Student: The target is the tRNA threonylcarbamoyladenosine biosynthesis protein TsaE from Clostridia.

Target sequence: MYRHTVDGGNVELLELSVKTRSAEETRELGRLFATVLRARDIVLMTGSLGAGKTCFVGGVAEALRVKGYVSSPTFTLLHVHEPADAGQAQLNHFDVYRLDDADDFIRHGFDEISYHDGITLIEWGDRVRDALHEDPIELAITFGQDDDERILHFVFPDGRETDGDAFRRLLDGVERREQ

Starting minibinder: MDYIAMMREAVRNADVPEEYRENDLEQVDFIEFLAAEGDYEIQRGQVRELIDLASVEGMTELYELLKAYLAQ

Structure prediction before any mutation:
């Protein structure tokens, strides 16, 4: 696990790479990541096919205490998960595999849903980047060396460095627990 | 060996909430659809996604069938 910060005039992004060794660890990482999300946040999820994007979303959903089973919304394009508690953020879970491009996303009205009160996670998110008005948090999930190993690379946009640092501190706590 | 049929049977017999069963059957249907379309790279990715879900759900029979399916 590492982080990059660039002082002195380059892009002010916080980048973190995390290795997980099981689906359960990937789900737990989603749970921890949710604690630094804010209402109206958008997370674009990319990376290797089958690397664990939906499993990660399951962890986020659990931490947000939203209703319903999390599975990839490949046929429906969008699952909206209402919060169990009033006043909490809903989760908008997109899978845009079947969309052609950003214009399709906009034609479905999905950009408007993404900017309501709620947290939005978009699987296959590179396909719809041009529909977004603000820089999202980015997550790429790729395979590691072993069959069960995954590498999750997070990029927090300019202005979110404190949240990225908070996330890094949570990860440091998890690493100490796993020995 | 008809892995798709075995996967459906494993999901139908699993001791999980009906919502979980319905969603897992949809994922098996999608895996079958992708294979029929010839989208094997994407199809194998969806198999891996369902392996992860089966693992965290504790659906051991489905997990083992998916692993065997992926390995062939």
């Amino acid at each position: 696990m590492y982080r990059h910060t660039v002082d002195g005039g380059n892009v002010e992004l916080l980048e973190l790479s995390v290795k997980t060794r099981s689906a359960e660890e990937t789900r737990e990482l989603g749970r921890l990541f949710a604690t630094v999300l804010r209402a109206r946040d958008i997370v674009l999820m990319t990376g290797s096919l089958g690397a664990g994007k939906t499993c990660f979303v399951g962890g986020v959903a659990e931490a947000l205490r939203v209703k319903g089973y999390v599975s990839s919304p490949t046929f429906t394009l969008l699952h909206v998960h209402e919060p169990a508690d009033a006043g909490q953020a809903q989760l908008n879970h997109f899978d845009v595999y079947r969309l052609d491009d950003a214009d399709d996303f906009i034609r479905h009205g999905f950009d408007e849903i993404s900017y309501h009160d709620g947290i939005t996670l978009i699987e296959w998110g590179d396909r719809v980047r041009d529909a977004l008005h603000e820089d999202p948090i980015e997550l790429a999930i790729t395979f590691g060396q072993d069959d069960d190993e995954r590498i999750l690379h997070f990029v927090f946009p300019d202005g979110r460095e404190t949240d990225g640092d908070a996330f890094r501190r949570l990860l440091d706590g998890v690493e100490r627990r796993e020995q | 060996m008809d892995y798709i049929a075995m996967m459906r049977e494993a999901v139908r017999n699993a001791d999980v909430p009906e919502e979980y069963r319905e969603n897992d059957l949809e994922q098996v249907d999608f895996i079958e659809f992708l294979a029929a379309e010839g989208d094997y790279e994407i199809q194998r990715g969806q198999v891996r996604e369902l392996i992860d879900l089966a693992s965290v759900e504790g659906m051991t029979e489905l997990y083992e069938l998916l692993k065997a399916y992926l390995a062939q």

All structures and binding effects here are computed, not measured.

What does Glu57Met/Lys67His do to the binder?

Tutor: It is predicted to weaken binding. Glu57, in helix 3, originally hydrogen-bonds to and rests against target Tyr69, while Lys67, in helix 4, has no stable contact. The variant cannot be placed reliably, and neither substitution can be blamed alone.

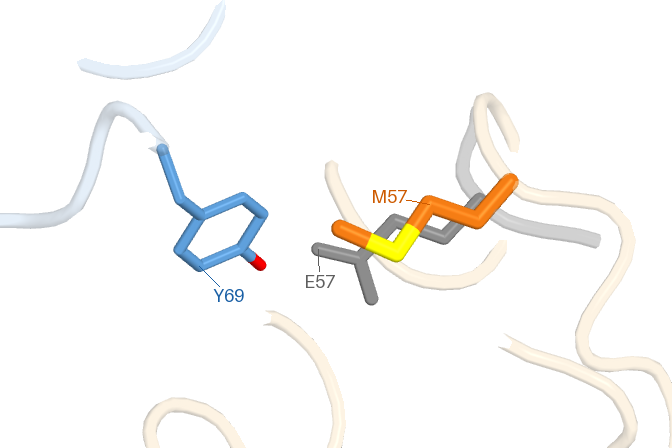
Glu57Met beside target Tyr69, with the old side chain gray, the new one orange and target residues blue. Throughout, dashed lines are the polar contacts of just the one model drawn; only those that persist from model to model count as bonds in the text.

Student: What about Asp24Ala, in helix 2?

Tutor: Predicted affinity is essentially unchanged. Alanine gives up aspartate's hydrogen bond to target Tyr69, suggesting that this bond brings little net benefit.

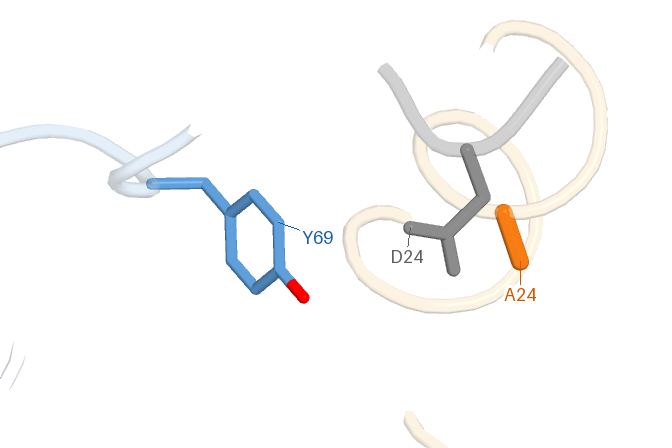
Asp24Ala beside target Tyr69.

Student: And a larger residue there, Asp24Tyr?

Tutor: Predicted binding stays about level, so the starting design remains the current lead. Tyrosine both hydrogen-bonds to and lies against target Tyr69, but binder Glu57 loses its bond to that residue, perhaps offsetting the added contact.

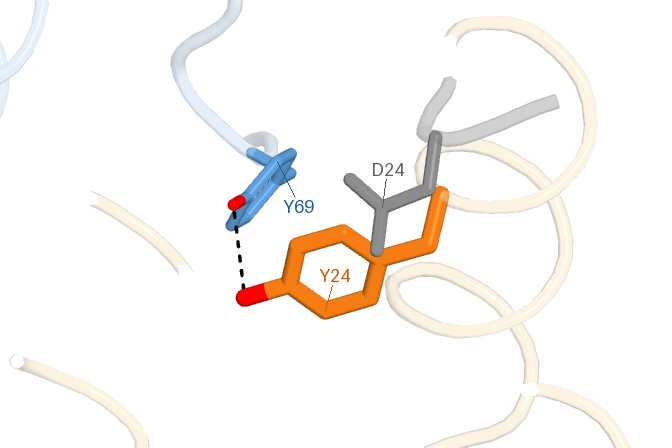
Asp24Tyr with target Tyr69.

Student: What does Glu49Ser/Ser55His do?

Tutor: It brings a large predicted loss and is dropped. In helix 3, Glu49 originally hydrogen-bonds to the backbone of target Gly52 and Thr54, and Ser55 to target Glu24. Serine may be too short or histidine too bulky, but there is no dependable model of the variant complex.

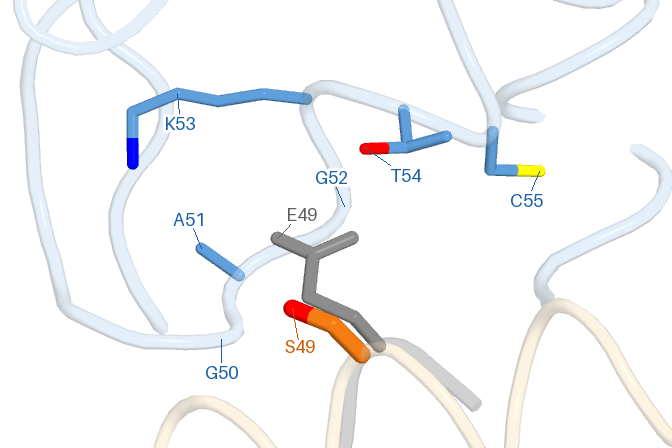
Glu49Ser with target residues Gly50 through Cys55.

Student: How does Asp24Asn fare?

Tutor: The modelled interface improves, making this the current lead. Asparagine keeps the bond to target Tyr69, and binder Gln46 gains one to target Ser72. A small, neutral hydrogen-bonding group may suit this spot; losing the charge seems not to be enough, since alanine and tyrosine also do that.

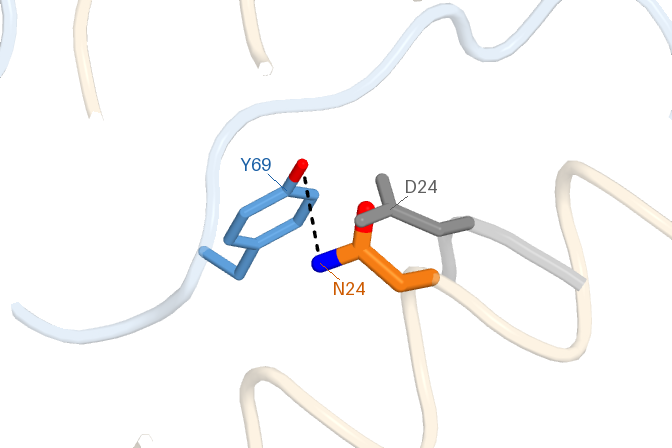
Asp24Asn beside target Tyr69.

Student: What does Phe30Trp/Val56Met do?

Tutor: Predicted affinity falls sharply. In helix 2, tryptophan keeps phenylalanine's contact with target Phe75 but loses Thr74, while binder Leu34 now reaches Phe75. In helix 3, methionine keeps target Ala23 and Arg27 but trades Glu24 for Cys55. Either larger side chain may fit poorly.

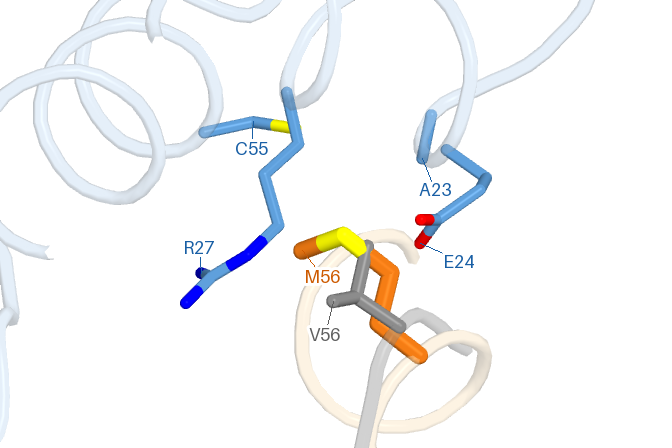
Val56Met among target Ala23, Glu24, Arg27 and Cys55.

Student: And Glu19Ala, in helix 2?

Tutor: The modelled interface deteriorates. Glutamate touches target Gly68 and hydrogen-bonds to the Tyr69 backbone; alanine does neither. Binder Gln46 also loses its bonds to target Ser72 and Thr74, so the cost may not be purely local.

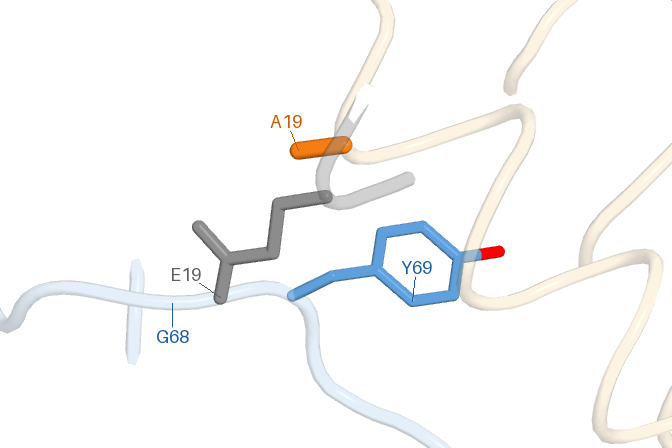
Glu19Ala near target Gly68 and Tyr69.

Student: What about Asn23Val/Gln46Glu?

Tutor: This step is predicted to strengthen binding, and both substitutions join the current lead. Valine, in helix 2, rests on target Tyr69 as asparagine does. Glu46, in helix 3, keeps the bonds to target Ser72 and Thr74, and binder Glu49 regains one to the target Gly52 backbone. A carboxylate may accept hydrogen bonds well enough to outweigh repulsion from nearby target Asp95, but neither substitution is tested alone.

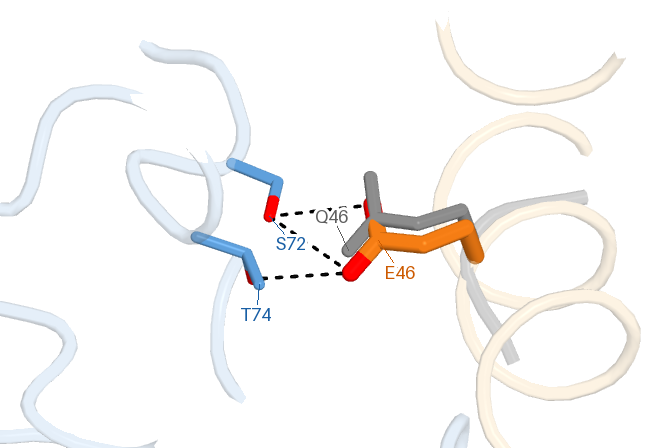
Gln46Glu with target Ser72 and Thr74.

Student: How does Gly45Phe, in helix 3, fare?

Tutor: It gives a large predicted loss. Glycine only grazes target Leu49 and Gly50, whereas phenylalanine presses against both, plus Thr74 and Trp124. Binder Glu49 gains a bond to target Thr54, but binder Arg48 leaves target Phe143. The ring probably crowds a spot where the helix needs to sit close.

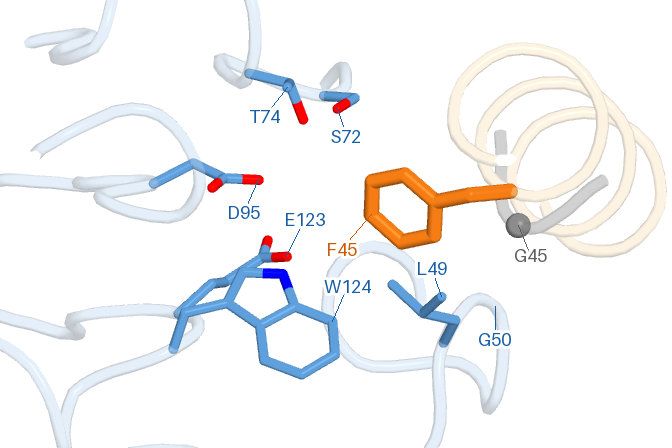
Gly45Phe amid target residues including Leu49, Gly50, Thr74 and Trp124.

Student: And reversing a charge with Glu19Arg?

Tutor: Predicted affinity falls. Arginine merely brushes target Gly68 and Tyr69, and the backbone bond disappears, plausibly because arginine's side chain cannot accept a hydrogen bond as glutamate's does.

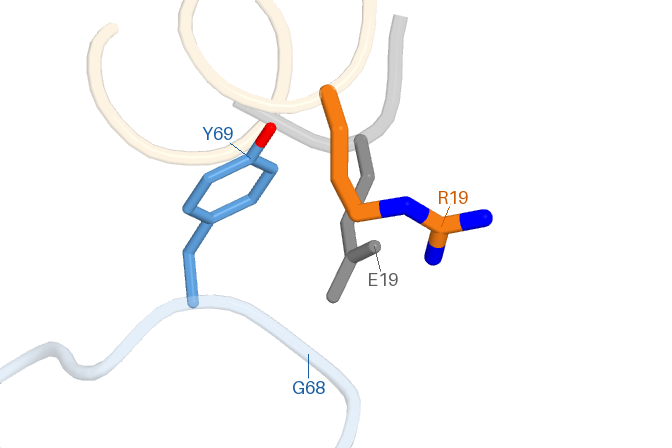
Glu19Arg near target Gly68 and Tyr69.

Student: What does Glu46Asp do?

Tutor: It is predicted to weaken binding. Aspartate loses the bonds to target Ser72 and Thr74 and hardly reaches the latter. The charge is the same, so the missing methylene likely matters.

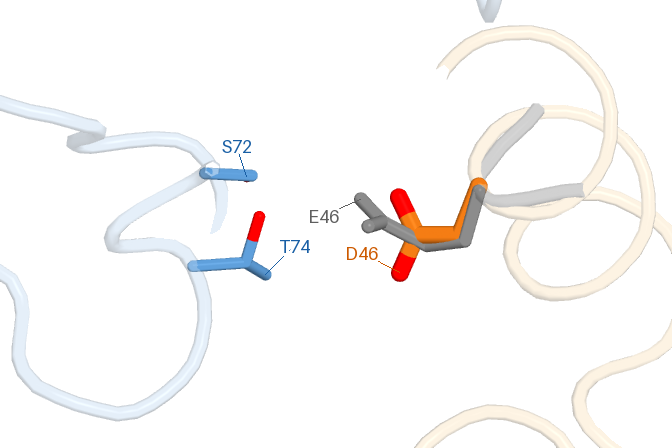
Glu46Asp with target Ser72 and Thr74.

Student: What about Glu19Tyr/Asp52His?

Tutor: The modelled interface deteriorates badly. Beforehand, Glu19 engages target Gly68 and Tyr69, and binder Asp52, in helix 3, sits against target Ala23 and Cys55. With both acids replaced by rings, the binder's placement is too uncertain for contacts to explain the loss.

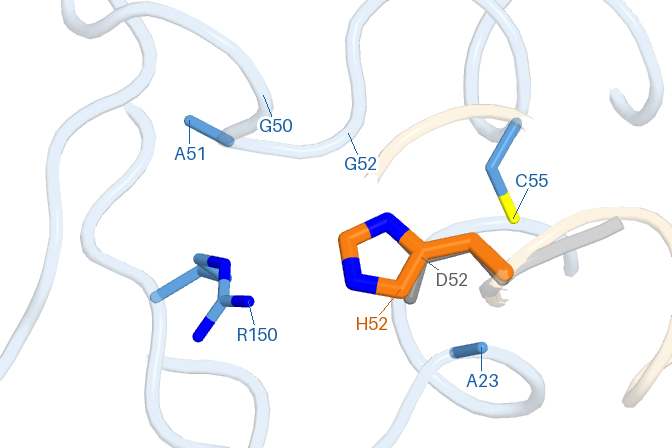
Asp52His with target residues including Ala23, Cys55 and Arg150.

Student: And Glu57Ala?

Tutor: Predicted affinity rises, and this becomes the current lead. By now Glu57 forms a salt bridge with target Arg27 and touches Tyr69; alanine keeps neither contact. Binder Glu19 also loses target Gly68 and its bond to the Tyr69 backbone, and binder Val23 parts from Tyr69. These losses do not explain the gain.

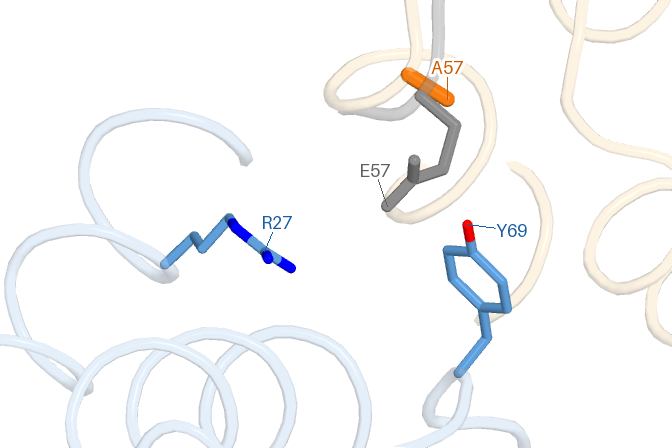
Glu57Ala with target Arg27 and Tyr69.

Student: How does Phe30Asn/Glu49Lys fare?

Tutor: Predicted binding weakens greatly. Asparagine keeps target Phe75 but loses Thr74. Lysine abandons glutamate's bonds to the backbone of target Gly52, Lys53 and Thr54, instead bonding to Ser72 and Thr74 and forming salt bridges with Asp95 and Glu123. Binder Leu53 also loses target Thr54. A run of backbone amides like the one glutamate faces typically welcomes an anion, so the charge reversal is a plausible cause, though not an isolated one.

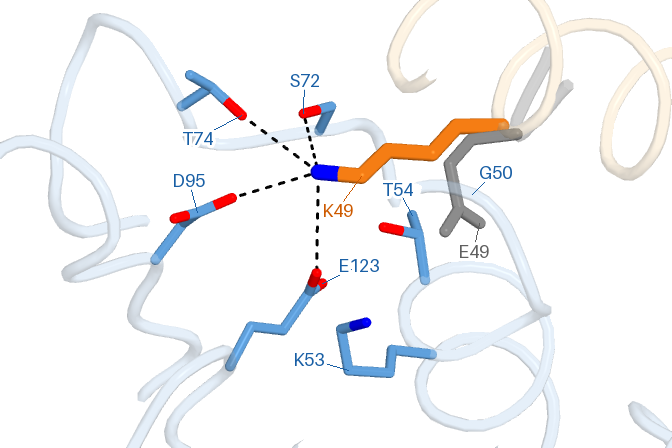
Glu49Lys among target residues including Lys53, Thr54, Asp95 and Glu123.

Student: What about Glu19Met?

Tutor: That is a predicted loss. Methionine touches target Gly68 in place of Tyr69. Glutamate already lacks its backbone bond in the current lead, so its negative charge may matter beyond that bond.

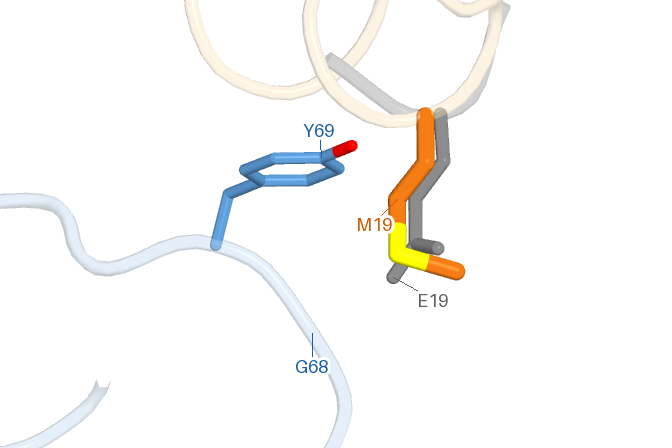
Glu19Met near target Gly68 and Tyr69.

Student: And Gln27Tyr/Glu46Thr?

Tutor: Predicted affinity drops steeply. Tyrosine, in helix 2, preserves glutamine's contact with target Ser71 and its bond to the Ser72 backbone. Threonine loses the bonds to target Ser72 and Thr74, while binder Glu49 loses its hold on target Gly50 and Gly52. Shortening position 46 is a likely contributor, as with aspartate, though tyrosine may share the blame.

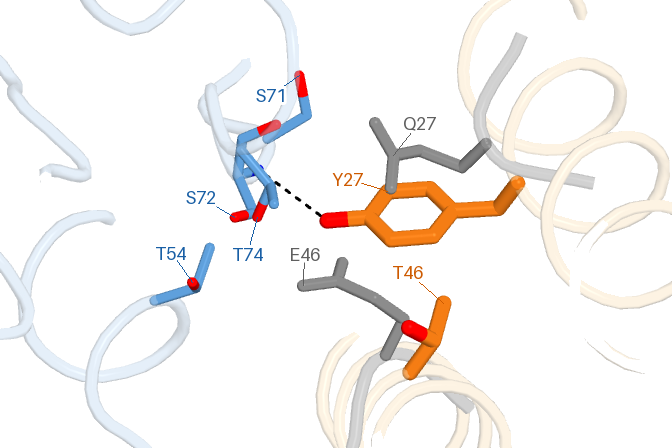
Gln27Tyr/Glu46Thr with target Thr54, Ser71, Ser72 and Thr74.

Student: Which design is best overall?

Tutor: The one carrying Asn23Val/Asp24Asn/Gln46Glu/Glu57Ala, with a confidently modelled interface and a large predicted gain over the start: MDYIAMMREAVRNADVPEEYREVNLEQVDFIEFLAAEGDYEIQRGEVRELIDLASVAGMTELYELLKAYLAQ

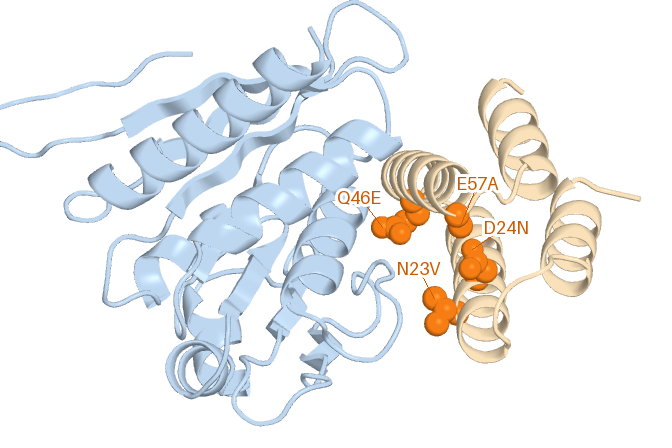
The final complex, with the target pale blue, the binder pale orange and the substituted side chains as orange spheres.

Student: What does this target want from a binder?

Tutor: The predictions favor long acidic side chains on helix 3: Glu46 reaching target Ser72 and Thr74, and Glu49 facing the target backbone from Gly52 to Thr54. They favor keeping binder Gly45 small, with glutamate at position 19, asparagine at 24 and alanine at 57, although final contacts do not account for the last two.

Binder Phe30 against target Thr74 and Phe75, and binder Asp52, Ser55 and Val56 near target Ala23 and Glu24, also look worth keeping, though they are changed only in pairs. The predictions argue against bulk at 45, shorter side chains at 46 and probably a positive charge at 49, even where a substitution creates new contacts.